The surface this binder covers lies near the N-terminus of its target, a bacterial four-helix bundle protein. It takes in a stretch of loop, the helical turns that follow, and a neighbouring patch of helix from the far end of the chain. The binder is a nanobody, which reaches this surface with its loops CDR1, CDR2 and CDR3.

Target sequence: MQGGYKDLIVWQKAKGFCVNIYKLTELFPDSEKFGLISQLRRASVSIPSNIAEGSKRNTTKDQKQFYAIAYGSGAEIETQLEISKELFSSLRLNIENLENDLVEIMKMLNKLRTTN

Starting nanobody: QVQLVESGGSLVQPGGSLRLSCAASGRTSSIYAMGWFRQAPGKEREFVAAIIWISGYTNYADSAKGRFTLSRDNTKNTVYLQMNSLKPDDTAVYYCAALGRGLRISDADSADYWGQGTQVTVSS

Backbone model:
Amino acid sequence: MQGGYKDLIVWQKAKGFCVNIYKLTELFPDSEKFGLISQLRRASVSIPSNIAEGSKRNTTKDQKQFYAIAYGSGAEIETQLEISKELFSSLRLNIENLENDLVEIMKMLNKLRTTN
Amino acid sequence: QVQLVESGGSLVQPGGSLRLSCAASGRTSSIYAMGWFRQAPGKEREFVAAIIWISGYTNYADSAKGRFTLSRDNTKNTVYLQMNSLKPDDTAVYYCAALGRGLRISDADSADYWGQGTQVTVSS
């Protein structure tokens, strides 16, 4: 197999999304350093990390467990971005762009975790 | 929509070099990755090389490694395939693809858009 997990489109998109969450949260107020900033960054790192770990597992059942963890982290971020839009209205367009990227990632993860 | 236009295909002798270009137009901000596939007569379309636009990650088919180099120009929305040490087995129609769906960037099923193709012929 060429490229391993780096050849996976969903892994590449999730990694790019994670970088963009770090960039977005640089614009959040310092009062959120241990709140939304920390929570968003942790959850966003979890997506590509669990995709990569799932791709290394030998059984479909094991792979799906990691893809499900990645999917759950995506759902967590969906909620946190909705909250962030209400708290930081000046960043609404930035946040909506990331929400659109996340929709694509979540569709791909749903396929991987449900197979068939 | 995205339109892809390939150019640079021609007849060359074995051992020669060619550079293929693929220019993207239309809604190019939606392009996630671009790559090259090829199809020889009587064979299925096969992966050659692809690049992820934002990260620069590249993947090459085994038949291309060490001989072909994929590069991009972000300002022109163009990818280039430099093909060196060409062999008769490289003879094919080369297709540019915009890739963003499916599972892997090396799969033809991941292509959202295809170009019309450019003919490369390696013959003495």

Residues are numbered sequentially along each chain, not by an antibody scheme. All structures and binding effects here are computed rather than measured, and may be mistaken.

At the outset, the binder's CDR3 runs along target Asp7, Leu8 and Ile9, pairing backbone with backbone through binder Leu103 and Ile105. Binder Asn59 and Ser106 hydrogen-bond to target Asp7, and binder Arg104 forms a salt bridge with it. Binder Tyr32, Ile52 and Tyr57 cover target Lys6, Ile9, Gln12 and Lys13 between them. Every change is made in the binder, and each mutant is built on and compared with the current lead, initially the starting nanobody.

The first mutant carries R104L and S110T, and the predicted consequence is greatly weakened binding. In the lead, binder Arg104 pairs with target Asp7, hydrogen-bonds to the Gly4 backbone and rests against Leu8, while binder Ser110 only grazes target Ile9. The mutant cannot be placed reliably on the target. Leucine offers neither charge nor side-chain hydrogen bonds, which makes it the likelier cause, though the two changes are not separated.

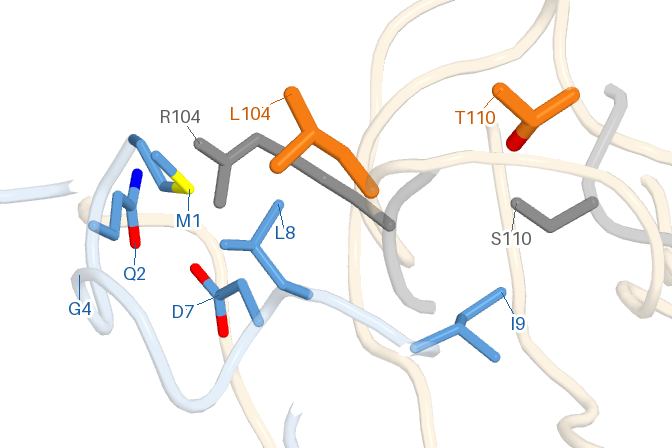
R104L and S110T near target Gly4, Asp7, Leu8 and Ile9, with old side chains in gray, new ones in orange and target residues in blue. Each close-up shows one of several predicted models, with close polar atoms joined by dashes; the discussion ignores those that don't recur across predictions.

With L99F, R101Y and L103G together in CDR3, the model gives a much tighter binder than the current lead. Binder Phe99 reaches target Ile9, where leucine made no steady contact, and binder residue 101 trades a light touch on target Ile9 for one on Met108. Binder Gly103 gives up leucine's contacts with target Leu8 and Leu112 but keeps the backbone hydrogen bond to Ile9.

Nearby, binder Ala33 now meets target Ile9, and binder Tyr32 gains target Glu104 and Met108. Removing bulk while adding an aromatic ring may let the loops settle around target Ile9, but the credit belongs to the set. All three changes go into the new lead.

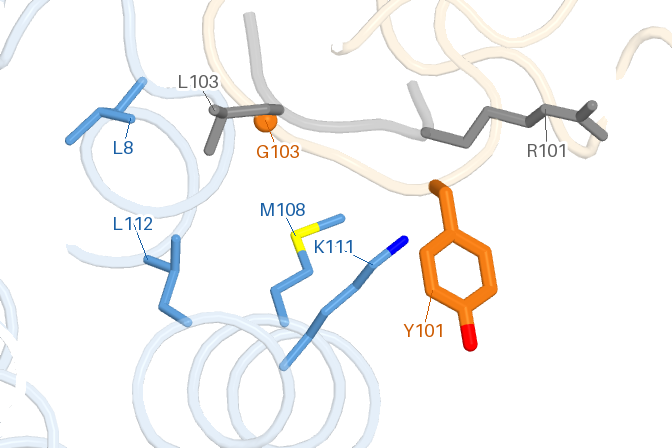
L103G and R101Y with target Leu8, Met108, Lys111 and Leu112.

With S55L and I105T in place, the binder is expected to bind far worse, and no dependable arrangement of the complex emerges. Binder Ser55 in CDR2 hydrogen-bonds to target Gln12, which a leucine side chain cannot do. Binder Ile105 lies against target Asp7 and Ile9, and threonine offers them less nonpolar surface. Either loss could matter.

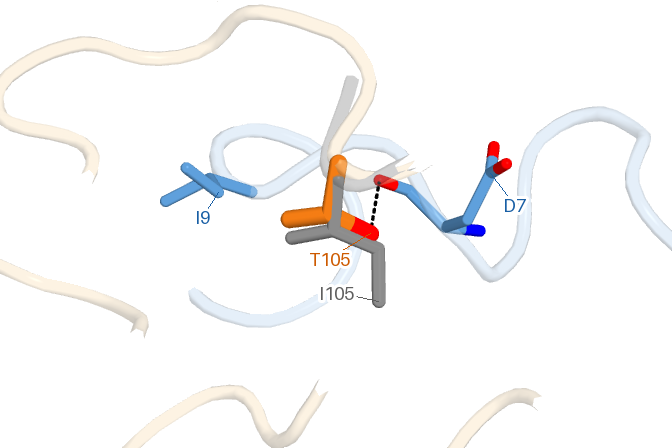
I105T beside target Asp7 and Ile9.

Predicted binding with F99M and S106L worsens sharply. The ring of binder Phe99, which sits against target Ile9, becomes a flexible chain, and binder Ser106 loses the hydroxyl suited to its hydrogen bond with target Asp7. The mutant's position is too uncertain to show new contacts, but a greasy leucine beside a carboxylate is plausibly a poor match.

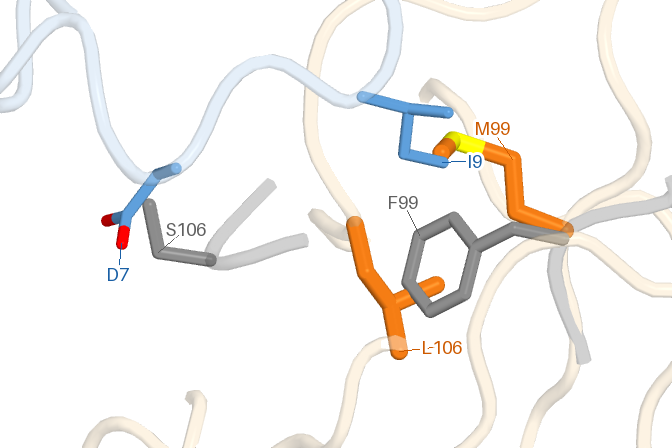
S106L and F99M laid onto the earlier design's pose, with target Asp7 and Ile9.

Next come Y32N, A33F and R104E, whose computed effect is much weaker binding, with no settled placement. In CDR1, asparagine is too short to copy the spread of binder Tyr32 over target Ile9, Lys13, Glu104 and Met108, and phenylalanine may be crowded where binder Ala33 meets target Ile9. Binder Glu104 would also bring negative charge close to target Asp7.

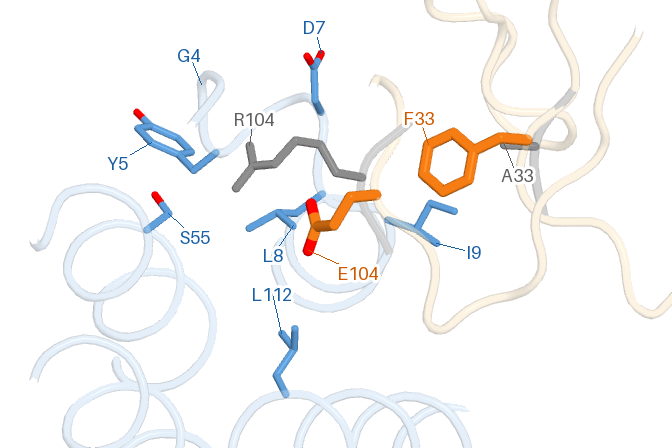
R104E and A33F laid onto the earlier design's pose, with target Gly4, Asp7, Leu8 and Ile9.

The mutant with I52D, Y57H and Y101D is predicted to be a far looser binder than the current lead. Binder Ile52 normally covers target Ile9 and Gln12, and binder Tyr57 lies across target Lys6, Asp7 and Gln12 while hydrogen-bonding to Asp7. Binder Tyr101 only brushes target Met108. The model finds no convincing fit, perhaps because Asp52 would put a charge against the nonpolar target Ile9.

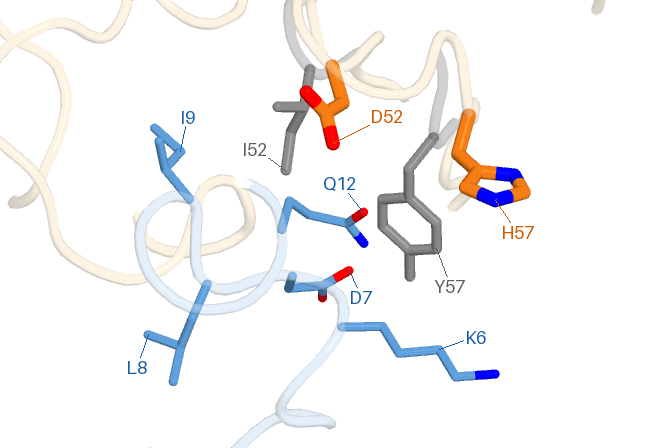
I52D and Y57H laid onto the earlier design's pose, with target Lys6, Asp7, Ile9 and Gln12.

Given Y32I, Y101P and A108G, the binder is modelled as binding much less well. Binder Ile32 keeps target Ile9 but loses tyrosine's contacts with Lys13, Glu104 and Met108. Binder Pro101 makes fuller contact with target Met108, and binder residue 108 has no steady partner before or after. Isoleucine has nothing to offer the nearby charges, and proline and glycine may disturb the shape of CDR3.

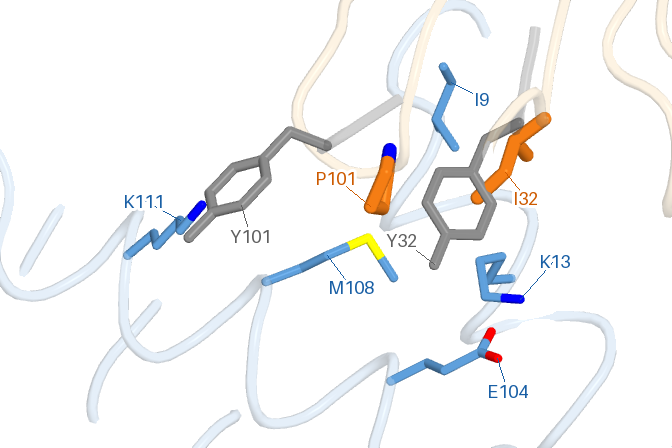
Y32I and Y101P with target Ile9, Lys13, Glu104 and Met108.

Binding with S55I, Y57L and I105L falls steeply in the prediction, and the binder finds no reliable seat. The CDR2 changes remove the hydroxyls with which binder Ser55 and Tyr57 can bond to target Gln12 and Asp7. Binder residue 105 stays nonpolar but branches differently beside target Ile9. This polar patch seems poorly served by hydrocarbon alone.

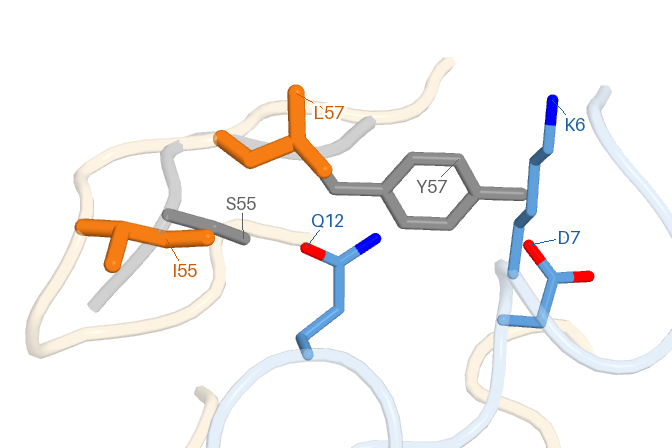
Y57L and S55I with target Lys6, Asp7 and Gln12.

For N59D and G103R, the predicted result is a large loss of binding, with the complex left ill-defined. Binder Asn59 hydrogen-bonds to target Asp7, and aspartate would replace that donor with a like charge. Arginine also adds a long side chain where binder Gly103 approaches the backbone of target Ile9. Repulsion and crowding are both plausible.

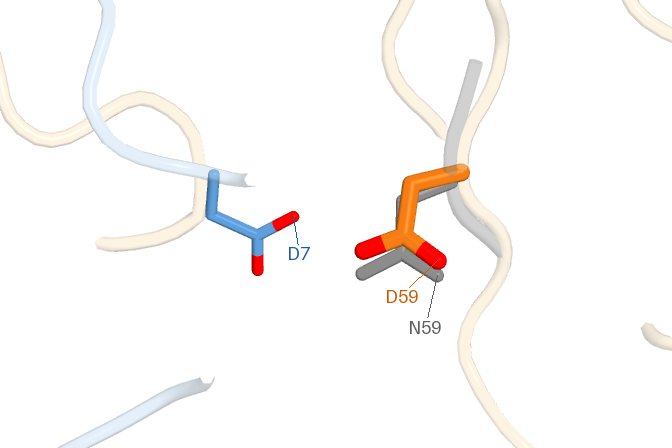
N59D laid onto the earlier design's pose, next to target Asp7.

The pair Y32D and I54V yields a tighter predicted binder than the current lead. Binder Asp32 gives up tyrosine's contacts with target Glu104 and Met108, keeps Ile9, and forms a salt bridge with Lys13. In CDR2, binder Val54 touches target Gln12 as well as the Lys13 that isoleucine already reached. The charge pair is an attractive explanation, although valine may share the credit. Both changes are carried forward.

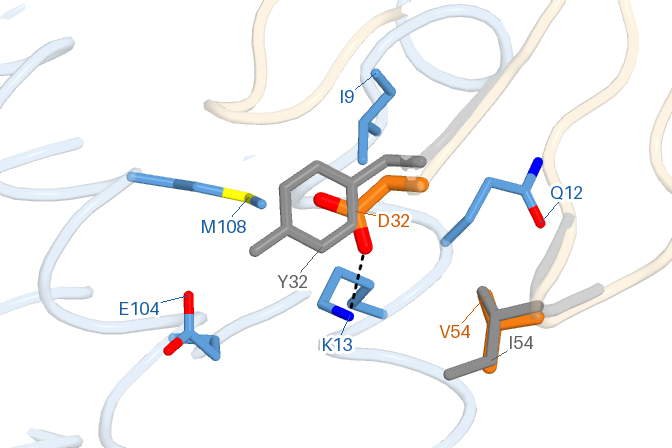
Y32D and I54V with target Ile9, Gln12, Lys13, Glu104 and Met108.

With D32R and Y57F, the binder is expected to bind worse. Binder Arg32 still touches target Ile9 and finds a salt bridge with target Glu104, but it now holds a positive charge close to Lys13. Binder Phe57 keeps the ring contacts with target Lys6, Asp7 and Gln12 and loses the hydrogen bond to Asp7. The new salt bridge apparently fails to make up for these costs.

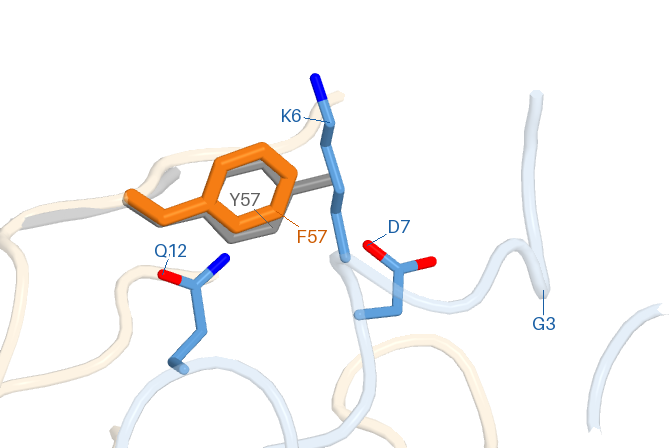
Y57F with target Gly3, Lys6, Asp7 and Gln12.

Modelled binding with Y57H, Y101W and G103S drops markedly. Binder His57 still hydrogen-bonds to target Asp7 and adds a bond to the Lys6 backbone, and binder Ser103 retains the backbone bond to target Ile9. Binder Trp101 moves to target Lys107, away from the light contacts tyrosine made with Met108 and Lys111. Meanwhile binder Phe99 loses target Ile9. The hydrogen bonds do not explain this result, so a shift in the fit of CDR3 is a reasonable guess.

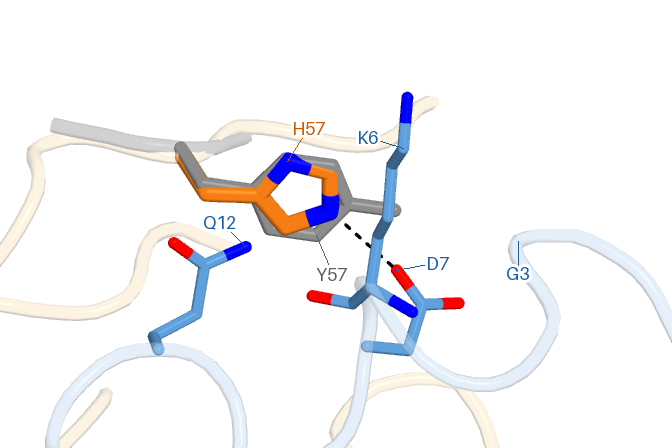
Y57H with target Gly3, Lys6, Asp7 and Gln12.

The combination Y57E, G102S and R104E brings a severe predicted weakening, and no trustworthy placement. Binder Tyr57 and Arg104 both contact target Asp7, so two glutamates would surround an acid with more acid. Serine also adds a side chain where binder Gly102 skims target Ile9 and Met108. Charge repulsion is the simplest reading.

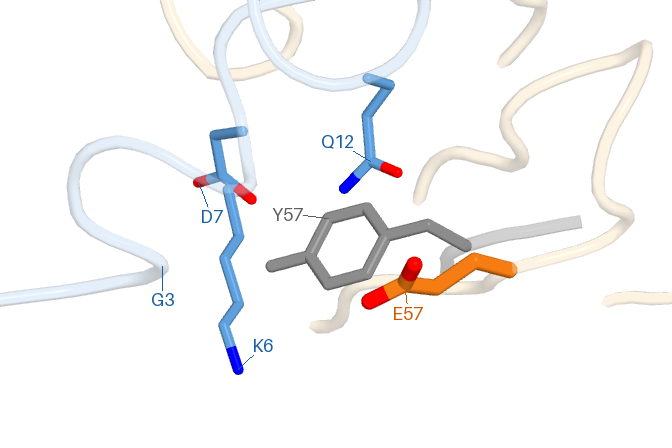
Y57E laid onto the earlier design's pose, with target Gly3, Lys6, Asp7 and Gln12.

G102R with R104N makes a looser binder than the current lead, according to the model. Binder Arg102 grazes target Lys111 and Thr115 in place of Ile9 and Met108. Binder Asn104 keeps target Leu8 but loses Asp7 and the hydrogen bond to Gly4, and binder Asn59 sits less snugly on target Asp7. Binder Tyr101 and Ser106 gain contact with target Met108 and Gln2 respectively, which seems not to repay the loosening around target Asp7.

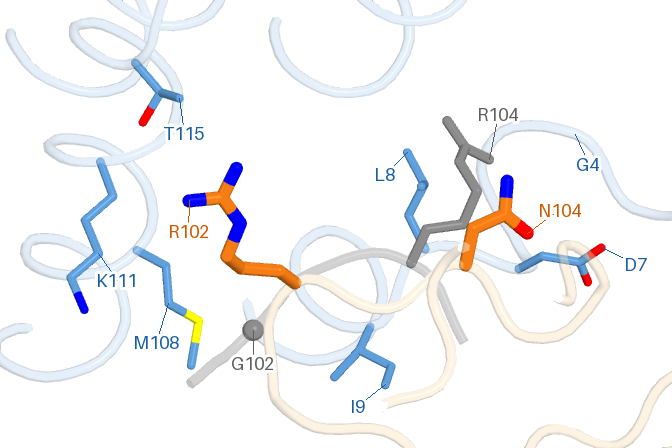
R104N and G102R with target Gly4, Asp7, Leu8, Lys111 and Thr115.

Carrying S55Y, Y101L and G102F, the binder is predicted to bind far worse. Binder Tyr55 lies against target Lys13 and Gly16, abandoning serine's hydrogen bond to Gln12, and binder Val54 loses target Gln12 too. Binder Leu101 meets target Val10 and Met108, and binder Phe102 meets target Val10, Lys111 and Leu112. The added bulk buys new contacts but probably displaces CDR2 from target Gln12.

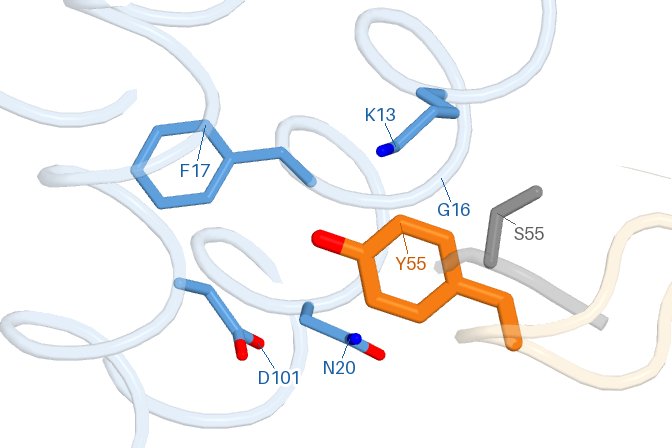
S55Y with the old binder laid onto the new pose, near target Lys13, Gly16, Phe17 and Asn20.

Binding with G103Q, R104Y and I105K is computed to worsen greatly, leaving no clear bound arrangement. These binder positions form the strip that pairs with the backbone of target Asp7 and Ile9 and reaches Gly4. Glutamine adds bulk, tyrosine removes arginine's charge, and lysine puts a charge where isoleucine covered target Ile9. Any of these could unseat the strip.

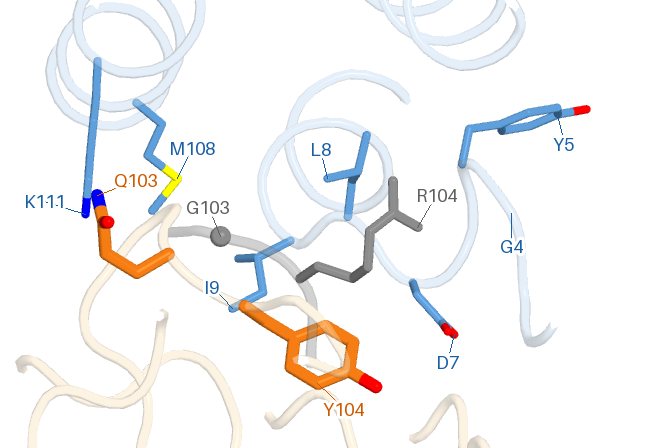
R104Y and G103Q laid onto the earlier design's pose, with target Gly4, Asp7, Leu8 and Ile9.

The best design overall therefore carries Y32D, I54V, L99F, R101Y and L103G. It is predicted to bind far better than the starting nanobody, and its interface is modelled with confidence.

Final nanobody: QVQLVESGGSLVQPGGSLRLSCAASGRTSSIDAMGWFRQAPGKEREFVAAIIWVSGYTNYADSAKGRFTLSRDNTKNTVYLQMNSLKPDDTAVYYCAAFGYGGRISDADSADYWGQGTQVTVSS

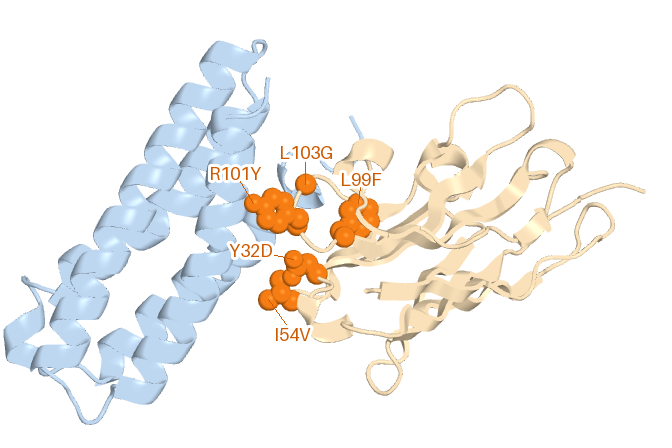
The whole final complex, with the target in pale blue, the binder in pale orange and the side chains that differ from the start as orange spheres.

What the predictions favor is a binder organised around target Asp7 and Ile9, with support from Gln12 and Lys13. Since every mutant combines changes, the preferences at single positions remain inferences. Target Ile9 suits a close nonpolar cover from binder Ala33, Ile52, Phe99 and Ile105, with binder Gly103 and Ile105 supplying the backbone pairing. Target Asp7 suits hydrogen-bond donors at binder Tyr57, Asn59 and Ser106, alongside the long, positive binder Arg104, which also reaches target Gly4 and Leu8. Target Gln12 is well served by a small hydroxyl side chain at binder position 55 with valine beside it, and target Lys13 by an aspartate at binder position 32.

The predictions disfavor acids facing target Asp7, a positive charge beside target Lys13, hydrocarbon in place of the polar donors, and extra bulk at binder positions 55, 102 and 103. Added contact with the target's C-terminal helix does not appear to compensate for disturbing this core.